# Designing a minibinder against a ClpX-type ZB domain-containing protein

The target is a ClpX-type ZB domain-containing protein from Cytophagales.

Target sequence: MTQEPQCSFCGKSRLNVGLLIQSEHAYICEECITLSFDIMLDEVSSENTNIQLTMDKYNAIRRVLKKGIKIFEDK

Starting minibinder: SNYVILYNMYLEKLGDGIYRLVVPGAEIVSREELLEYVEETIRELEKIGYDPRAIRAFKKMARALRNPNISPRNKQLVAKMYAILLAITEAKLQ

Predicted complex (target, then binder):
């Protein structure tokens, strides 16, 4: 009885992705790697004052900070 | 500095569709040398019609490396991303 390995990030099984890269206790699929790199490469390229890209990333960070501020306020 | 560590990476097959990342070594390269590697990879992948999303990622790496003022931290990050994505690409082409 074998459990089908799946990406620890998106939940897709090995059968639905091109490959899985295994670590000690987790898997990541090529799709999640490519998406992560796409995001990081946009950040690298936007260091030269691209206001539009900065606003998109600011909104994503603000969503995370709203979670953090809420936790801090409940103390 | 103008130099980064470029890891030699490959994917070792563990089972059907399952791999692990192996890093047997590294070399020190300049930003310009890394850019040359990335551009050659793009040319080879375009010749064979490889996945356009992967090619777009390599093209973004080249674009970042063409900036001579790229920070040392970002330069090293691009070198690592290149090594990883190249390893994935090579595994898929086997």

All structures and binding changes here come from computer prediction, not from laboratory measurement.

## 1. What do R20L and L85V do?

Binder R20, on strand 2, grazes target I21 and Q22, while L85, on helix 3, rests against target F37. Predicted binding is greatly reduced, and no reliable pose emerges. The shorter valine may cover F37 poorly, though either mutation could be responsible.

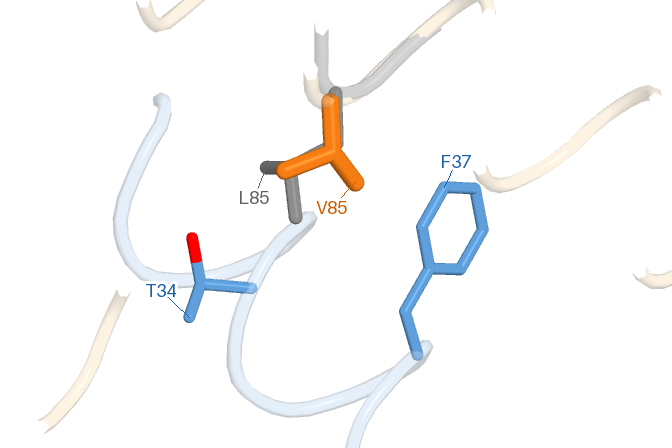
L85V near target T34 and F37, with the old side chain gray, the new one orange and target residues blue. Here and below, any dashes link polar atoms that lie close in one sampled model; only those that persist from model to model count as bonds in the text.

## 2. How do Y19T and K60W fare?

Binder Y19 touches target L19 and forms backbone hydrogen bonds with target L20 and Q22. K60, on helix 2, meets target L41 and forms salt bridges with D38 and D42. The candidate is predicted to destabilize the complex severely, leaving its placement uncertain. Tryptophan cannot replace those charge pairs, and threonine offers less packing surface.

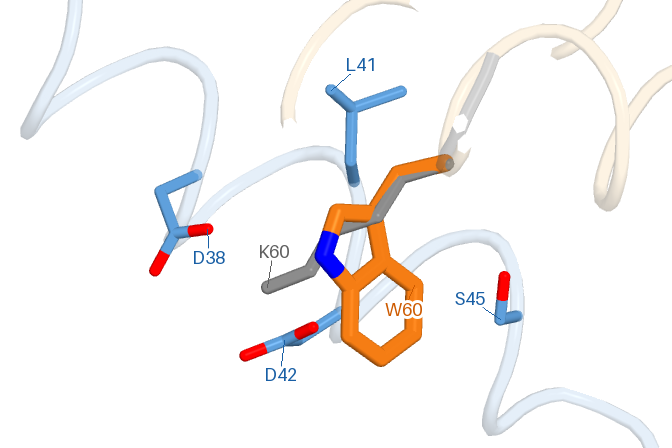
K60W laid onto the earlier pose, beside target D38, L41, D42 and S45.

## 3. What about K60Y with K92A?

Both binder lysines form salt bridges: K60 with target D38 and D42, and K92, on helix 3, with target E30. This candidate is far inferior by the score and has no dependable pose. Removing both charges probably weakens attraction to the acidic target helix.

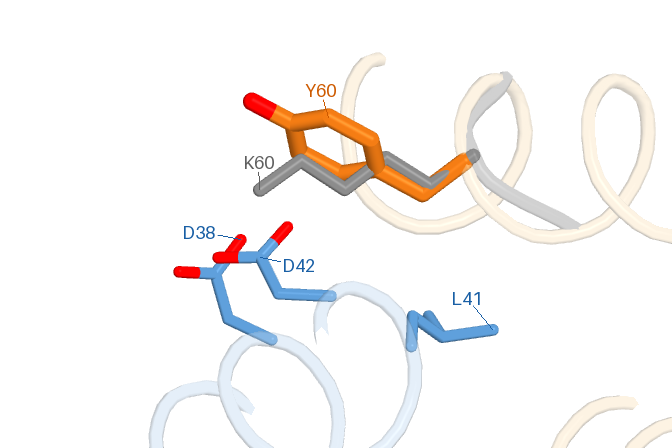
K60Y laid onto the earlier pose, beside target D38, L41 and D42.

## 4. What follows from A57E and K92Q?

Binder A57, on helix 2, only brushes target L41, while K92 pairs with target E30. Predicted binding is improved, and this candidate becomes the running best. E57 lies against target T34 and D38, hydrogen-bonding to the D38 backbone, and Q92 settles on target L19. These gains may outweigh both the lost salt bridge and the repulsion between E57 and D38.

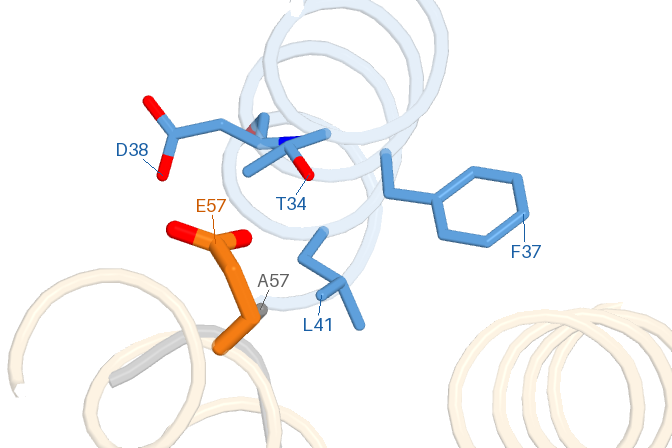
A57E among target T34, F37, D38 and L41.

## 5. How do L14Y and A64G compare?

Binder L14, on strand 1, leans on target Q22, and A64, on helix 2, skims target V44. The pair is predicted to be deleterious. Y14 only grazes Q22, while G64 keeps the faint V44 contact. Tyrosine may fit less well, or glycine may loosen the helix.

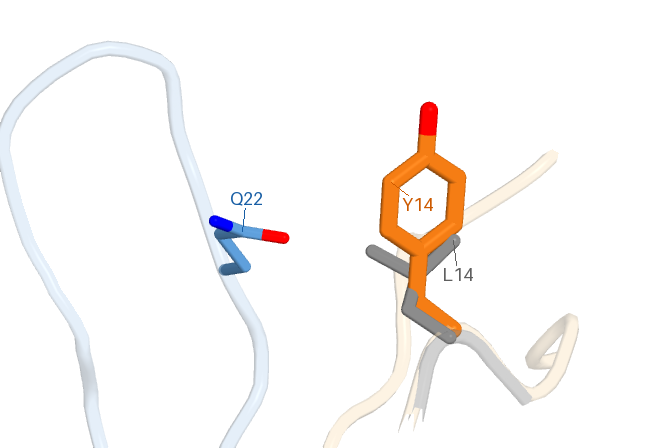
L14Y beside target Q22.

## 6. What happens when L14Y joins E57R?

Binder L14 contacts target Q22, and E57 contacts target T34 and D38. Predicted binding is reduced. Y14 retains Q22, binder A64 gains contact with target V44, and R57 touches target T34 and L41 while forming a salt bridge with D38. However, binder R56 and K60 lose their own bridges to D38, suggesting competition for one carboxylate.

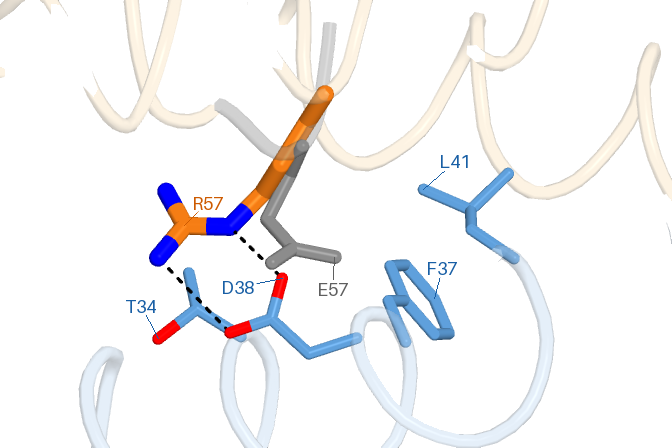
E57R among target T34, F37, D38 and L41.

## 7. What do L14Y and M61Y bring?

Binder L14 sits against target Q22, and M61, on helix 2, against target L41. The candidate is predicted to be strongly deleterious, with no trustworthy pose. A rigid ring may not fit where flexible methionine does. All the L14Y candidates are inferior, but none tests that mutation alone.

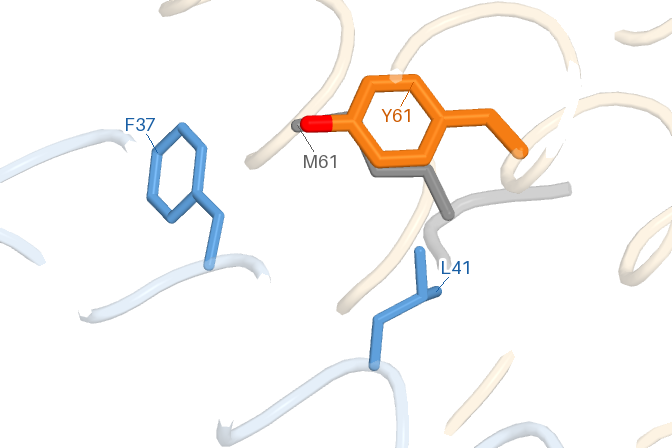
M61Y near target F37 and L41.

## 8. Where do Y19D and K60G lead?

Binder Y19 pairs with the target strand and touches its L19, while K60 bridges target D38 and D42. Predicted binding falls sharply, and the pose is unresolved. Aspartate generally suits strands poorly, and glycine removes the salt bridges while making the helix more flexible, so both are plausible causes.

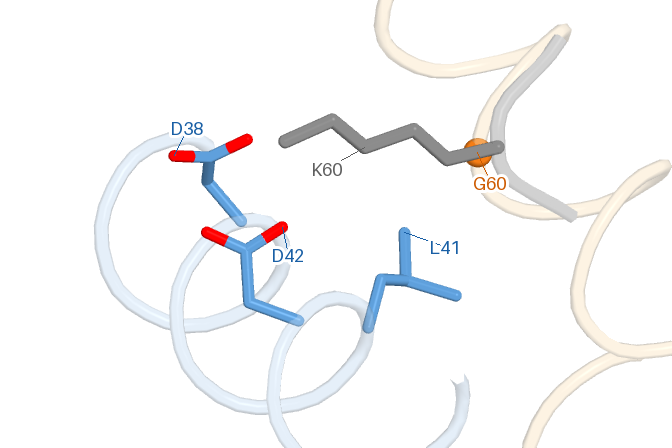
K60G laid onto the earlier pose, beside target D38, L41 and D42.

## 9. What is the effect of L11G and L85F?

Binder L11, on strand 1, covers target L19 and I21, and L85 meets target F37. Together the mutations are predicted to destabilize the complex greatly, and no convincing pose appears. Glycine strips away a hydrophobic side chain, while phenylalanine may crowd F37.

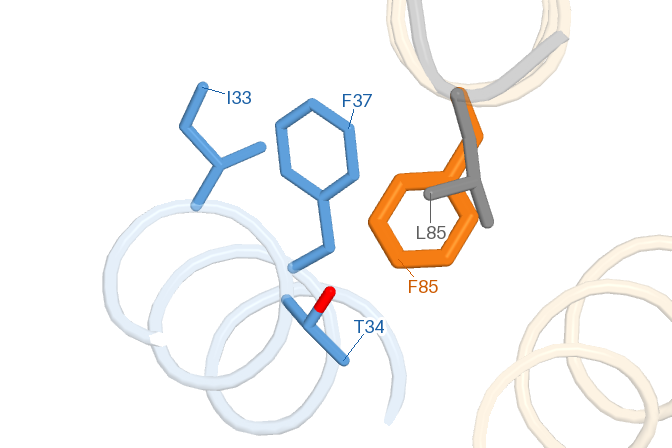
L85F laid onto the earlier pose, beside target I33, T34 and F37.

## 10. How do L11H and Q92S perform?

Binder L11 and Q92 both touch target L19, and L11 also reaches target I21. The candidate is inferior by the score. H11 makes no stable contact, S92 only grazes L19, and binder R56 loses its bridge to target D38. New contacts from binder L21 to target I21 and binder I88 to target L19 apparently cannot compensate.

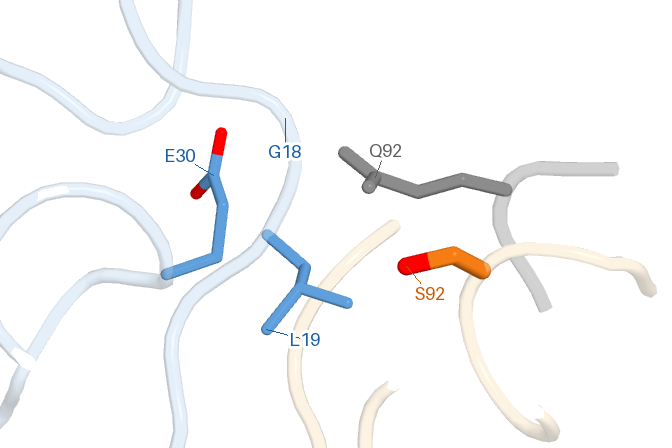
Q92S near target G18, L19 and E30.

## 11. What comes of M81L and I88V?

On binder helix 3, M81 spans target F37, M40 and L41, while I88 contacts target I21 and I33. Predicted binding is much reduced, without a credible pose. Both replacements remain hydrophobic, which suggests that side-chain length and shape matter in at least one position.

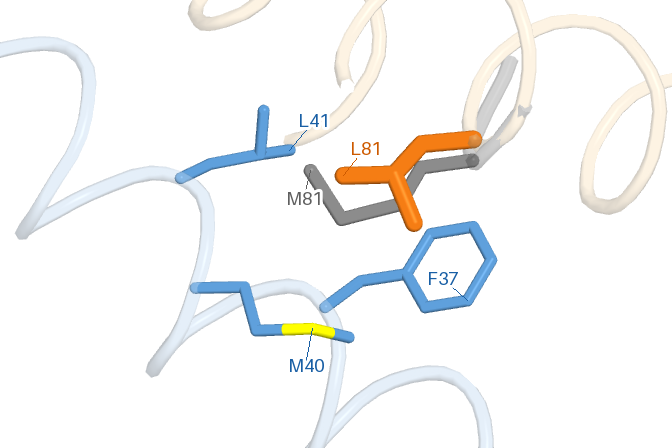
M81L among target F37, M40 and L41.

## 12. And Q76E with M81A?

Binder Q76, on helix 3, has no stable target contact, whereas M81 touches target F37, M40 and L41. The complex is predicted to be destabilized. E76 still makes no contact, A81 keeps only F37, and binder E57 loses target T34. Alanine probably leaves the hydrophobic patch underfilled.

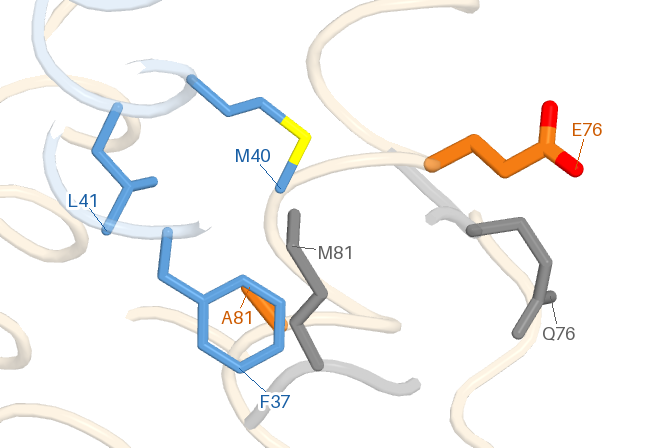
M81A and Q76E, with target F37, M40 and L41.

## 13. What do L11V and I84L change?

Binder L11 contacts target L19 and I21, and I84, on helix 3, contacts target F37. These mutations are predicted to be deleterious. L84 adds target I33 and binder D16 gains packing against target R14, but V11 retains only I21. Losing L19 may cost more than those additions supply.

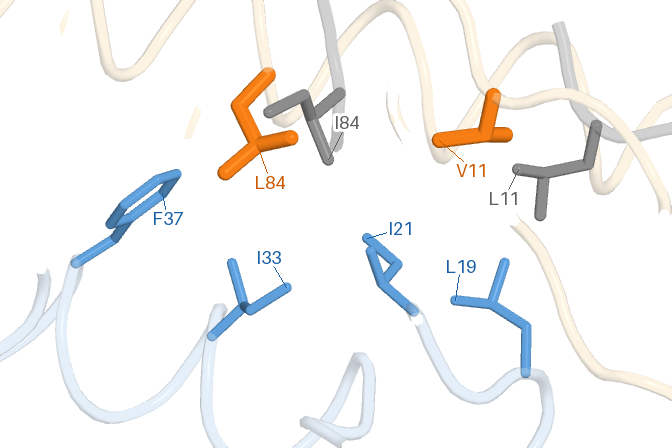
I84L and L11V, with target L19, I21, I33 and F37.

## 14. How does A26G with Q92M compare?

Binder A26, on strand 3, makes no lasting target contact, and Q92 rests on target L19. The candidate is predicted to stabilize the complex and becomes the running best. G26 stays out of contact, while M92 touches both target G18 and L19. Methionine plausibly suits this nonpolar spot better, although its contribution is not isolated.

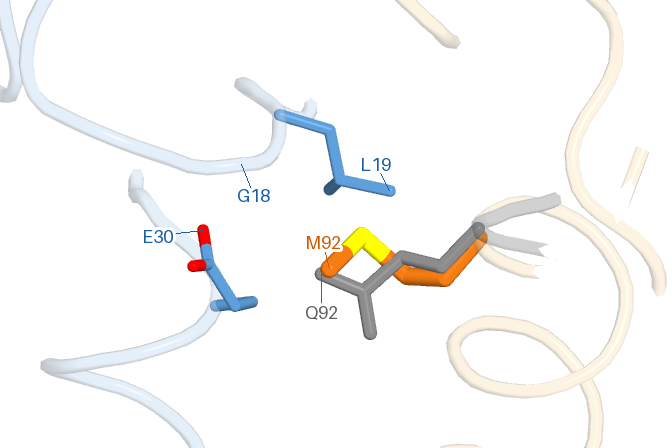
Q92M near target G18, L19 and E30.

## 15. What results from I18V and E57K?

Binder I18, on strand 2, touches target P5, while E57 meets target T34 and D38. Predicted binding is greatly reduced. V18 trades P5 for target R14 and Y27. K57 keeps T34 and forms a salt bridge with D38, but binder K60 loses its bridge there. As with arginine, a positive charge at 57 may displace a useful pairing.

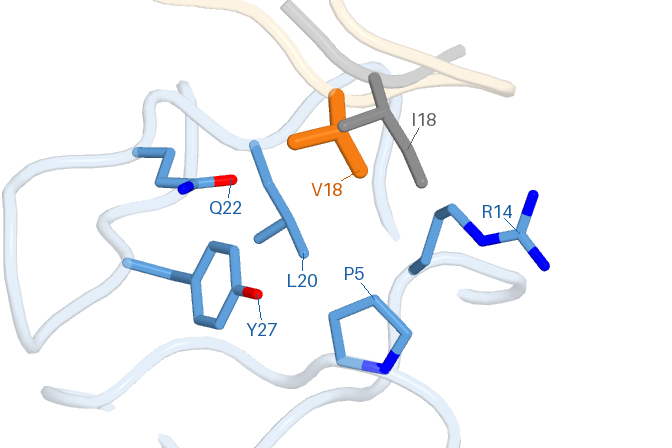
I18V with target P5, R14, L20, Q22 and Y27.

## 16. How do N67Y and N74R fare?

Binder N67, in a loop, brushes target N48. N74, on helix 3, touches target V44 and hydrogen-bonds to E47. This candidate is inferior by the score. Y67 has no stable contact, and R74 keeps V44 but loses the hydrogen bond. The larger side chains may fit this polar edge less well.

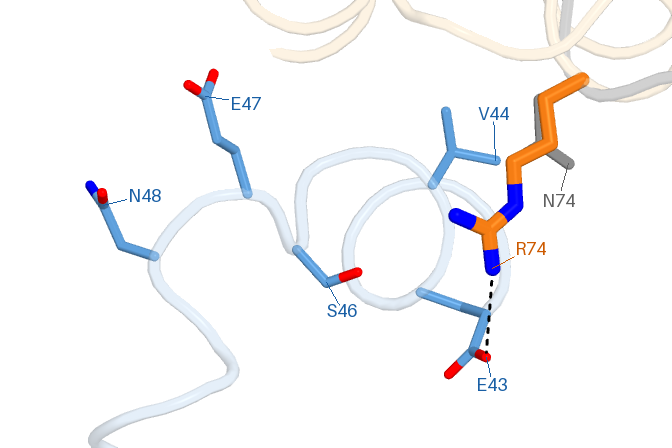
N74R near target E43, V44, S46, E47 and N48.

## 17. What do K80D and T89S do?

Binder K80 and T89 lie on helix 3, and neither contacts the target consistently. The pair is predicted to be beneficial and becomes the running best. D80 and S89 make no stable contacts either, so contacts do not explain the gain.

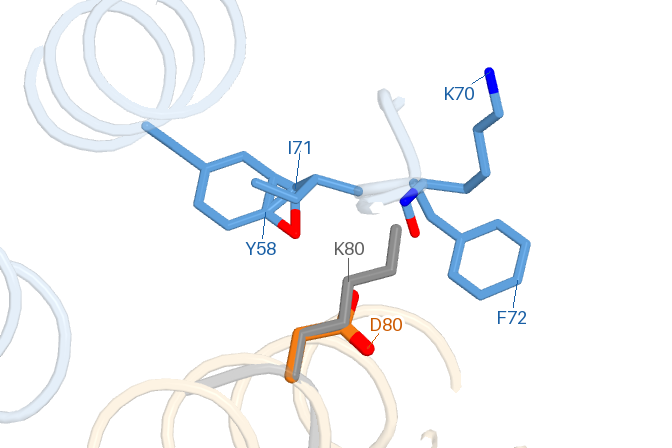
K80D, with the old binder laid onto the new pose, and target Y58, K70, I71 and F72.

## The overall best and what the target favors

Candidate 17 is the overall best, carrying A26G, A57E, K80D, T89S and K92M (by way of glutamine). It is far superior to the start by the score, and its interface is predicted with confidence.

Final minibinder: SNYVILYNMYLEKLGDGIYRLVVPGGEIVSREELLEYVEETIRELEKIGYDPRAIREFKKMARALRNPNISPRNKQLVADMYAILLAISEAMLQ

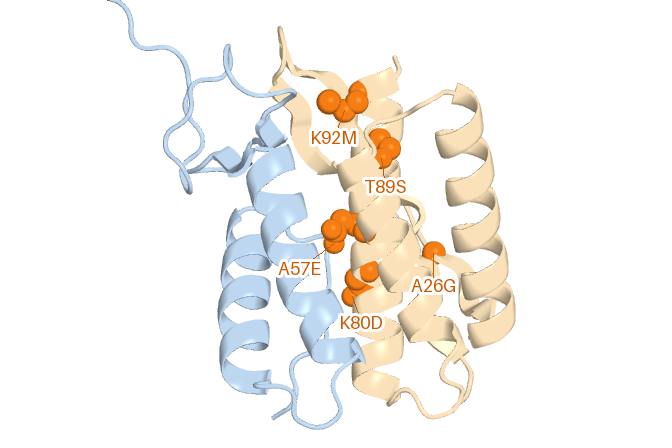
The final complex, with the target pale blue, the binder pale orange and side chains that differ from the start as orange spheres.

Because mutations come in pairs, lessons about single positions remain inferences. Along the target strand, the predictions favor backbone pairing from binder G17 and Y19 to target L20 and Q22, flanked by binder D16 bridging target R14 and binder I18 on target P5. Target L19 and I21 favor nonpolar cover from binder L11, Y19, I88 and M92.

On the target helix, the predictions favor closely fitted hydrophobic side chains, binder M61, M81, I84 and L85, against the patch of F37, M40 and L41. Target D38 and D42 favor a lysine at binder position 60, with glutamate rather than another positive residue at 57. The salt bridge to target E30 appears dispensable.

The predictions argue against removing the charge of binder K60, shortening L11 or M81, and adding aromatic bulk at binder positions 14, 61 or 85. Even conservative hydrophobic swaps appear risky in this interface.